A nanobody against an SMP-30/Gluconolactonase/LRE-like protein

The starting design was a 122-residue nanobody modelled against an SMP-30/Gluconolactonase/LRE-like region domain-containing protein from Armatimonadota, sitting mostly on the target's loops. Every structure and binding effect described here was computed, not measured.

Target, possibly one domain of the protein: MGFLFGPDIAPELPLVAKFKAEEAIQGVAVDRDFFYAIDNDAIGKYERNTGRKVGVFRSTPQVPLIHMDGGMAMGGKLYCSHSNFPETPMVSSVEIFDARTLQHIGSQSFGLDAGSLVWVDWHDDSWWVCFGHYNGKGGEPGKPNTMTSLVRYDRDWRKRGGYTFPTDVVARWDGMTASGGIWGPDNVLYVTSHHAPEFYIFRLPRSGSVLELQRIVKSPAEGQGLAIDPAHRRLFQIQRKERAVYEFDLAPLLRR

Starting nanobody: QVQLQESGGGLVQAGGSLRLSCAASGNISSIFRMGWYRQAPGKEREFVAGIYRSGSPYYADSVKGRFTISRDNAKNTVYLQMNSLKPEDTAVYYCAVDAFDVDDDDGLRRYWGQGTQVTVSS

Predicted complex (target, then binder):
Amino acid sequence: MGFLFGPDIAPELPLVAKFKAEEAIQGVAVDRDFFYAIDNDAIGKYERNTGRKVGVFRSTPQVPLIHMDGGMAMGGKLYCSHSNFPETPMVSSVEIFDARTLQHIGSQSFGLDAGSLVWVDWHDDSWWVCFGHYNGKGGEPGKPNTMTSLVRYDRDWRKRGGYTFPTDVVARWDGMTASGGIWGPDNVLYVTSHHAPEFYIFRLPRSGSVLELQRIVKSPAEGQGLAIDPAHRRLFQIQRKERAVYEFDLAPLLRR
Amino acid sequence: QVQLQESGGGLVQAGGSLRLSCAASGNISSIFRMGWYRQAPGKEREFVAGIYRSGSPYYADSVKGRFTISRDNAKNTVYLQMNSLKPEDTAVYYCAVDAFDVDDDDGLRRYWGQGTQVTVSS
């Protein structure tokens, strides 16, 4: 019963910039100097200040990636979610690239049991991995999108715990899943759906396994992967219809 | 929907050449890869050659050095140049296209052509 839990609904963050990016279909990652637009089978690397494209990865027979989603940049590497969506049984991995060269350098397999891997982040000495579920296309019988989960792993990829999303939030996702996520400052989690023009802010629960919704924020970007820069000053989202990366000022959310 | 139009099959003597074509049309967002399979009478369908969006080709061992796959991105068309043909190359050749359509940016689907007969006589 979620009707006593009324979220704050906040207006759109101030838009700072828009950048055209051919690969802005599934997600975006950002580090100090670059942003990385992520498509199913490609990653484009762009200068953060100018939006100039400086590199690209595309799938080859040797690295035949078919469905990348959200990703994150850390320590000179890109960590990109990957799955066989919309095929079942669901098969998932995290694919690892050198951020300078965009060379594929590794893979962490999650096999069949974890669900459809939609994003990954590093926070509090842990890997946080979101496994999506779907009511229709890409879904498995008996596994509705309310089974979408956020799983914590230690540094060695050993499972340490898991959480699920409040069903009244999941009800807003049109049978789809939490297609983007990233930890922000103040120990809160930012999450997007597949295409809703909003994102959600969660905290870990004091007890139990259901994430605690703090806020819903309107956005002109419609779901998919998102990123926050290392200085915690900017939020990046994609607009799939425009093949663009949007940059927002994060400051209005930080003082709350 | 994506439609495939194949052409270029026929009868040829051993040692000869043929060029197959396959054009993809319809609601295509992007093509991940294109290729050819073949099926001889009494045998299972087998992979022949493929080419990724990047232009990277790959081949079955039985055709390496004799067959060349290429693509024209402007026409969404894949070609198979078959040289030094042998009687064992006799088969129905099927175009295969793995693509993301405009109604499904998230999912890869495979589409098959109707097949074109290649016959290599001694």

Numbering runs sequentially along each chain, without an antibody scheme. In CDR1, Phe32 lay against target Asp41, Ser59, Leu65 and Ile66. In CDR2, Tyr52, Ser56 and Tyr58 gathered around target Pro61, while Arg53 paired with target Asp41. In CDR3, Phe100 met target Asn40, Leu108 met target Ile66, and Asp104, Asp105 and Asp106 reached toward target Lys137 and Arg240. Each mutant was made from, and compared with, the best design so far, called the parent sequence.

S54D, in CDR2, was predicted to diminish binding sharply. Ser54 had only grazed target Arg58, Ser59 and Thr60. An aspartate might seem a natural partner for that arginine, but the mutant could not be placed reliably on the target, and serine's faint contacts did not explain why.

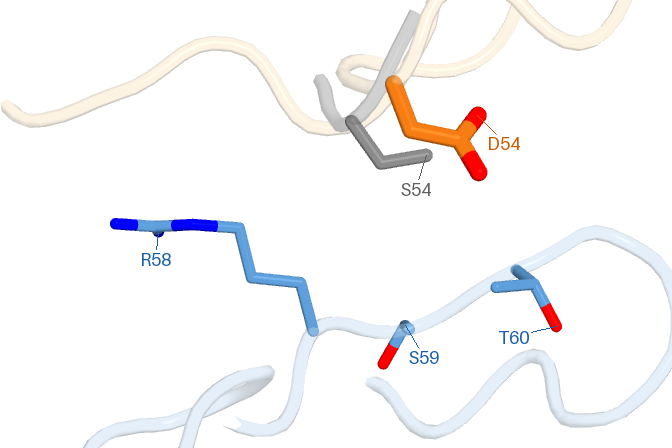
S54D is shown beside target Arg58, Ser59 and Thr60, with the old side chain gray, the new one orange and target residues blue. These views use one predicted model apiece and draw its polar contacts as dashes; the description keeps to bonds found in a majority of the models.

F32Y, in CDR1, was predicted to boost binding. Tyrosine kept the ring against target Asp41, Leu65 and Ile66 and added hydrogen bonding to the backbone of target Pro64 and Leu65. The extra hydroxyl probably anchored a ring that already fitted, outweighing the loss of binder Arg53's salt bridge to target Asp41. This mutant became the parent sequence.

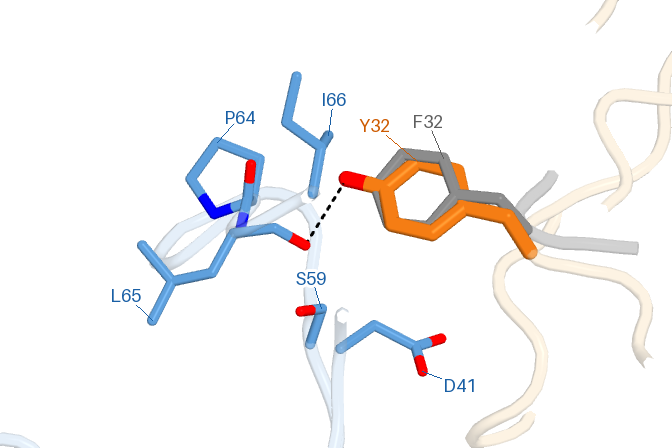
F32Y is shown with target Asp41, Ser59, Pro64, Leu65 and Ile66.

With S54R, binding was predicted to diminish greatly. A long, positive side chain replaced the serine skimming target Arg58, Ser59 and Thr60, and no dependable pose emerged. Since both charges had fared badly here, size may have mattered more than sign.

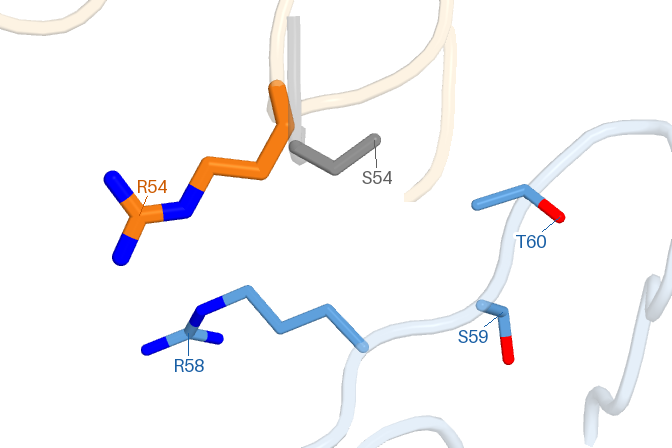
S54R is shown with target Arg58, Ser59 and Thr60.

Y52T, also in CDR2, was predicted to diminish binding severely. Tyr52 had spread across target Ser59, Thr60, Pro61 and Pro64, whereas the mutant found no convincing position. Aromatic rings stack well against prolines, and threonine was probably too small to cover this surface.

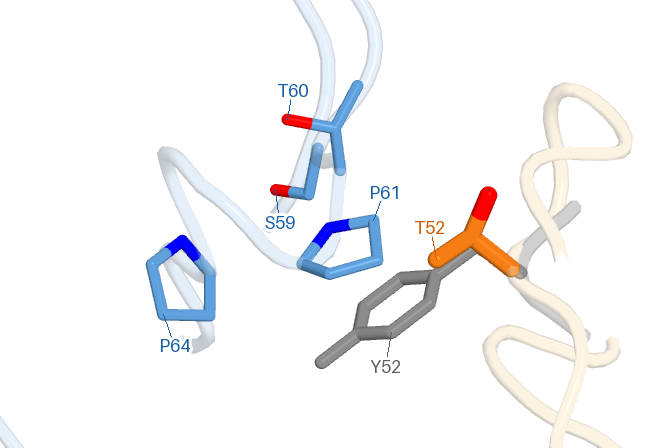
Y52T, laid onto the parent's pose, is shown with target Ser59, Thr60, Pro61 and Pro64.

For D104P, in CDR3, the prediction was a boost in binding. Asp104 had formed a salt bridge with target Lys137; proline instead nestled against target Ile25 and Arg240. Binder Asp106 took over the lysine but lost its hydrogen bond to target Gln26, while binder Asp105 traded a backbone bond to target Asn40 for a hydrogen bond to target His194. Proline restricts the backbone and may have favored this rearranged loop. The edit was carried forward.

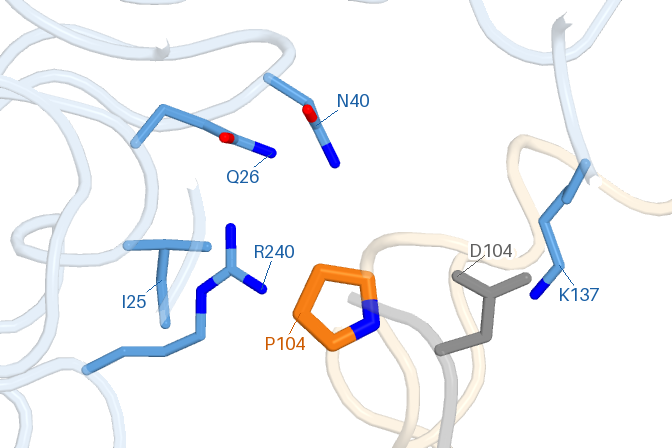
D104P is shown with target Ile25, Gln26, Asn40, Lys137 and Arg240.

Y32N/R53Q was predicted to diminish binding drastically. It removed Tyr32's ring and hydroxyl along with the charge of Arg53, which by then paired with target Glu22 while lying against the like-charged target Arg58. No trustworthy complex resulted. Losing the ring was a plausible cause, but the edits could not be separated.

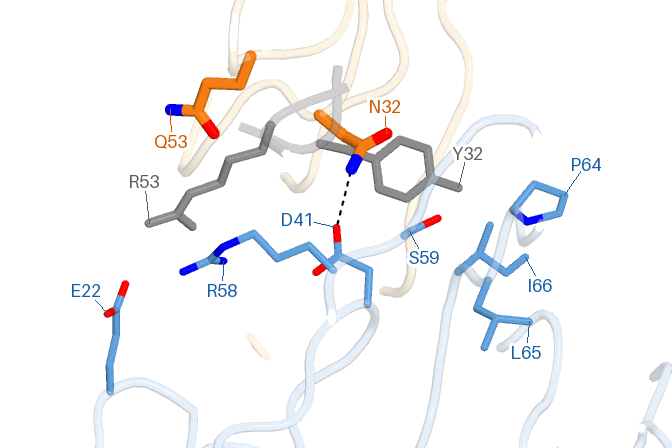
Y32N/R53Q is shown with target Glu22, Asp41, Arg58, Ser59, Pro64, Leu65 and Ile66.

Binding was predicted to diminish with S29T/S54R. In CDR1, Ser29 had hydrogen-bonded to target Arg243, which threonine only brushed. Arg54 this time had a modelled position, pressed against target Arg58, and binder Arg53 lost its salt bridge to target Glu22. Crowding of positive charges may have contributed, though either edit could have carried a cost.

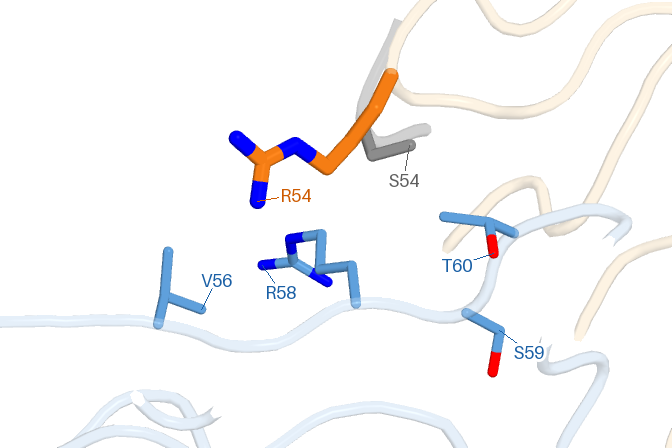
The S54R edit is shown with target Val56, Arg58, Ser59 and Thr60.

P104L/G107N, both in CDR3, was predicted to diminish binding. Leucine exchanged proline's contacts with target Ile25 and Arg240 for a backbone hydrogen bond to that arginine. Asn107 leaned on target Pro86, which glycine had scarcely reached, and hydrogen-bonded to target Lys137. However, binder Asp105 lost its bonds to target His194 and Arg240, and binder Asp106 its bridge to the lysine. Together the edits seem to have displaced the acidic stretch.

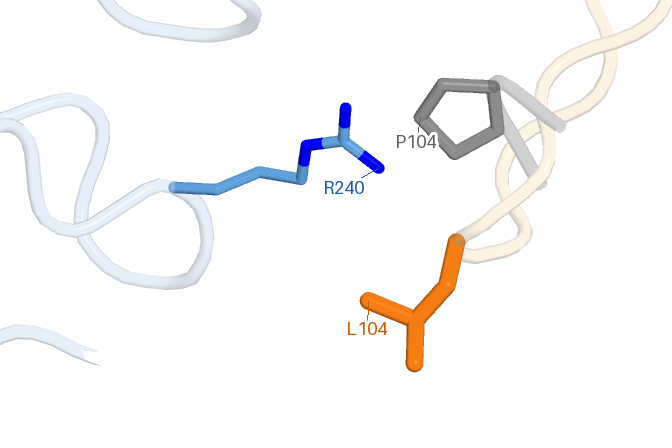
P104L is shown with target Arg240, the old binder laid onto the new pose.

S29W/F100W was predicted to boost binding. Trp29 gave up serine's hydrogen bond to target Arg243 and settled on the nonpolar target Ile25. Trp100 covered target Asn40 and Asp41, as phenylalanine had. Elsewhere, binder Ser54 moved against target Arg58, and binder Pro104 and Asp105 gained hydrogen bonds to target Asn40 and Gln26, respectively. The larger rings may have buried more surface, although neither could be credited alone. Both entered the parent sequence.

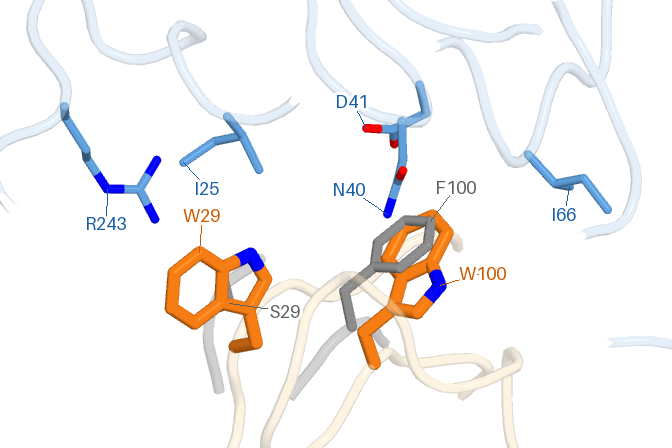
S29W/F100W is shown with target Ile25, Asn40, Asp41, Ile66 and Arg243.

The prediction for S54H/D105E was diminished binding. Ser54 now hydrogen-bonded to the backbone of target Ser59, and histidine swapped that for a bond to target Arg58. Glu105 kept aspartate's contacts with target Gln26, Phe85 and Arg240 but lost the hydrogen bond to target His194. Either larger side chain may have suited the local geometry less well.

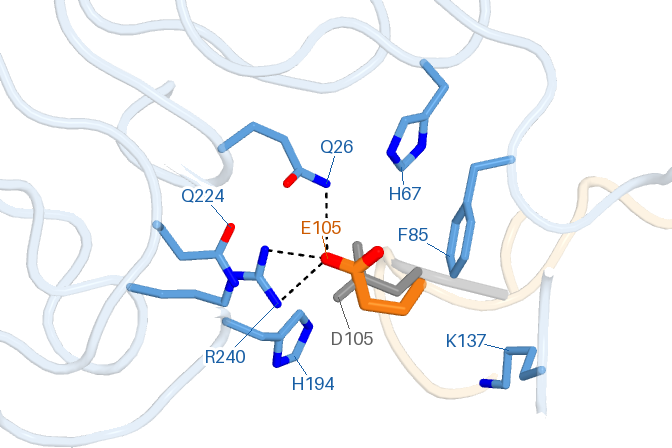
The D105E edit is shown with target Gln26, His67, Phe85, Lys137, His194, Gln224 and Arg240.

Y52I/W100A was predicted to diminish binding steeply. It stripped one ring from the target's Pro61 and Pro64 loop and another from target Asn40 and Asp41, leaving the pose uncertain. This agreed with Y52T in suggesting a need for a ring at binder position 52, but did not isolate the role of Trp100.

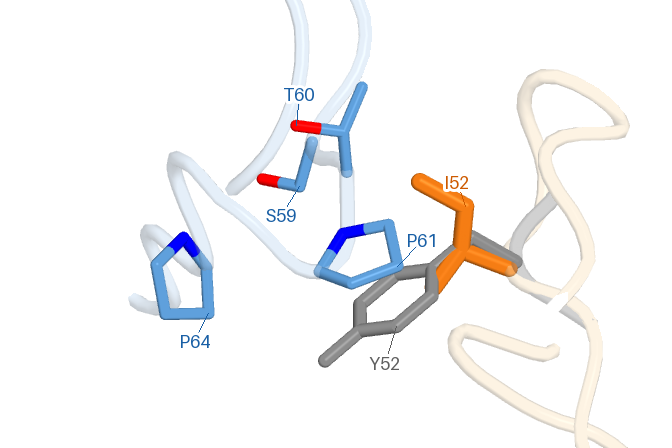
The Y52I edit, laid onto the parent's pose, is shown with target Ser59, Thr60, Pro61 and Pro64.

Under W29Y/D105S, binding was predicted to diminish. Tyr29 stayed on target Ile25 and also reached target Arg243. Ser105 hydrogen-bonded to target His194 and Arg240, but lacked aspartate's charge and its contacts with target Gln26 and Phe85. Binder Asp103 picked up a salt bridge to Arg240, apparently too little to offset the paired edits.

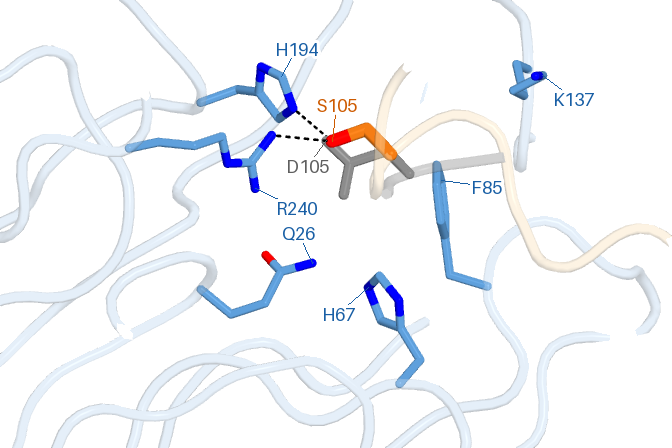
The D105S edit is shown with target Gln26, His67, Phe85, Lys137, His194 and Arg240.

Y32I on its own was predicted to diminish binding heavily. Tyrosine had rested on target Asp41, Ser59 and Ile66 while bonding to the backbone of target Pro64 and Leu65; with isoleucine, no credible pose remained. Because phenylalanine had been tolerated, the site seemed to need a flat ring, beyond mere hydrophobicity.

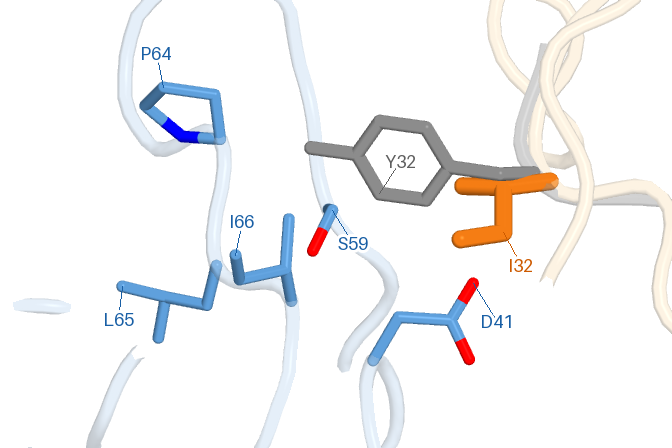
Y32I, laid onto the parent's pose, is shown with target Asp41, Ser59, Pro64, Leu65 and Ile66.

D105G was predicted to diminish binding by a wide margin. Aspartate's bonds to target Gln26, His194 and Arg240 vanished, and glycine made only glancing contact with target Gln26, Phe85 and Arg240. Binder Asp103 again paired with the arginine without rescuing the design. This single edit suggested that the polar site needed filling, though glycine may also have loosened the loop.

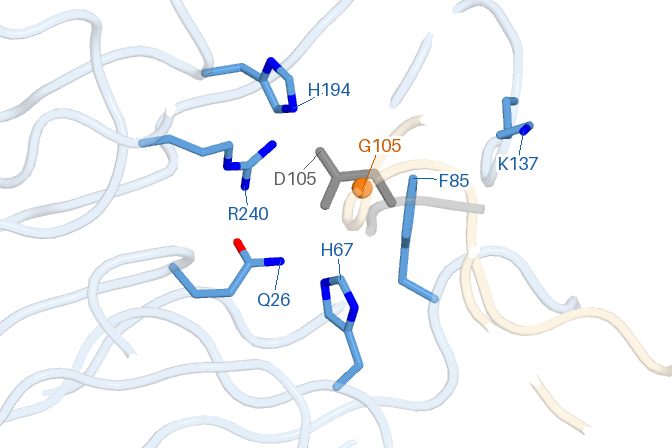
D105G is shown with target Gln26, His67, Phe85, Lys137, His194 and Arg240.

G107R was predicted to leave binding essentially unchanged. Where glycine had hardly met target Pro86, arginine lay against it and formed a salt bridge with target Glu87, while binder Leu108 slipped off target Ile66. Gain and loss may have cancelled, and the parent sequence was retained.

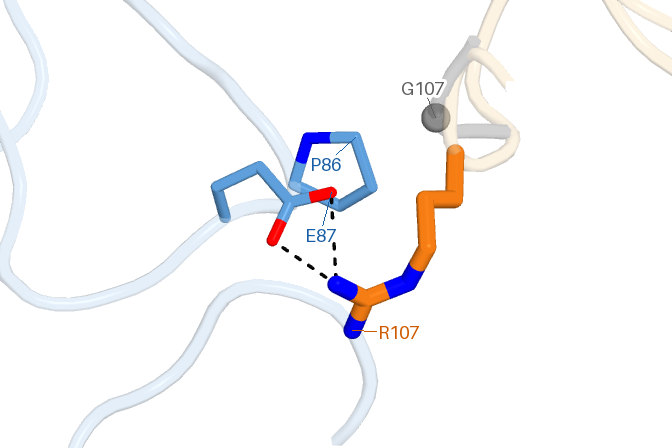
G107R is shown with target Pro86 and Glu87.

The best design overall was S29W/F32Y/F100W/D104P, predicted to bind far better than the start and modelled with a confident interface.

Final nanobody: QVQLQESGGGLVQAGGSLRLSCAASGNIWSIYRMGWYRQAPGKEREFVAGIYRSGSPYYADSVKGRFTISRDNAKNTVYLQMNSLKPEDTAVYYCAVDAWDVDPDDGLRRYWGQGTQVTVSS

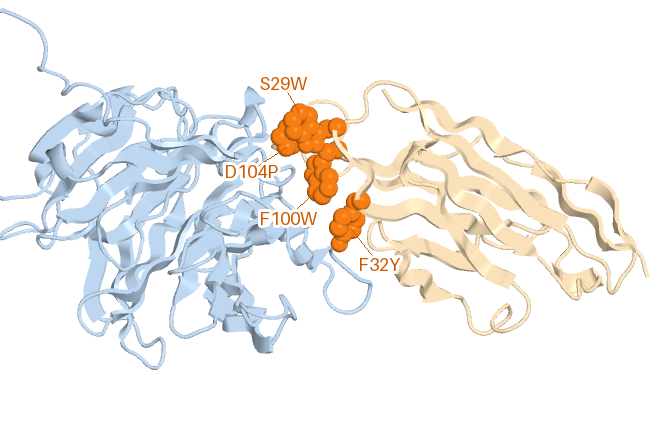
The whole final complex is shown with the target pale blue, the binder pale orange and the side chains that differ from the start as orange spheres.

For this target, the predictions favor aromatic rings on the loop from Ser59 to Ile66: tyrosine at binder position 52 over the prolines, and tyrosine at 32, where its hydroxyl reaches the backbone. In CDR3 they favor proline at 104 beside target Ile25, followed by aspartate at 105 to engage target Gln26, His194 and Arg240, with binder Asp106 facing target Lys137. Tryptophans at binder positions 29 and 100, against target Ile25 and Asn40, are favored as a pair. The predictions argue against nonaromatic side chains at binder positions 32 and 52, anything larger than serine at 54, and removing the side chain at 105. Extra contacts from binder position 107 brought no predicted advantage.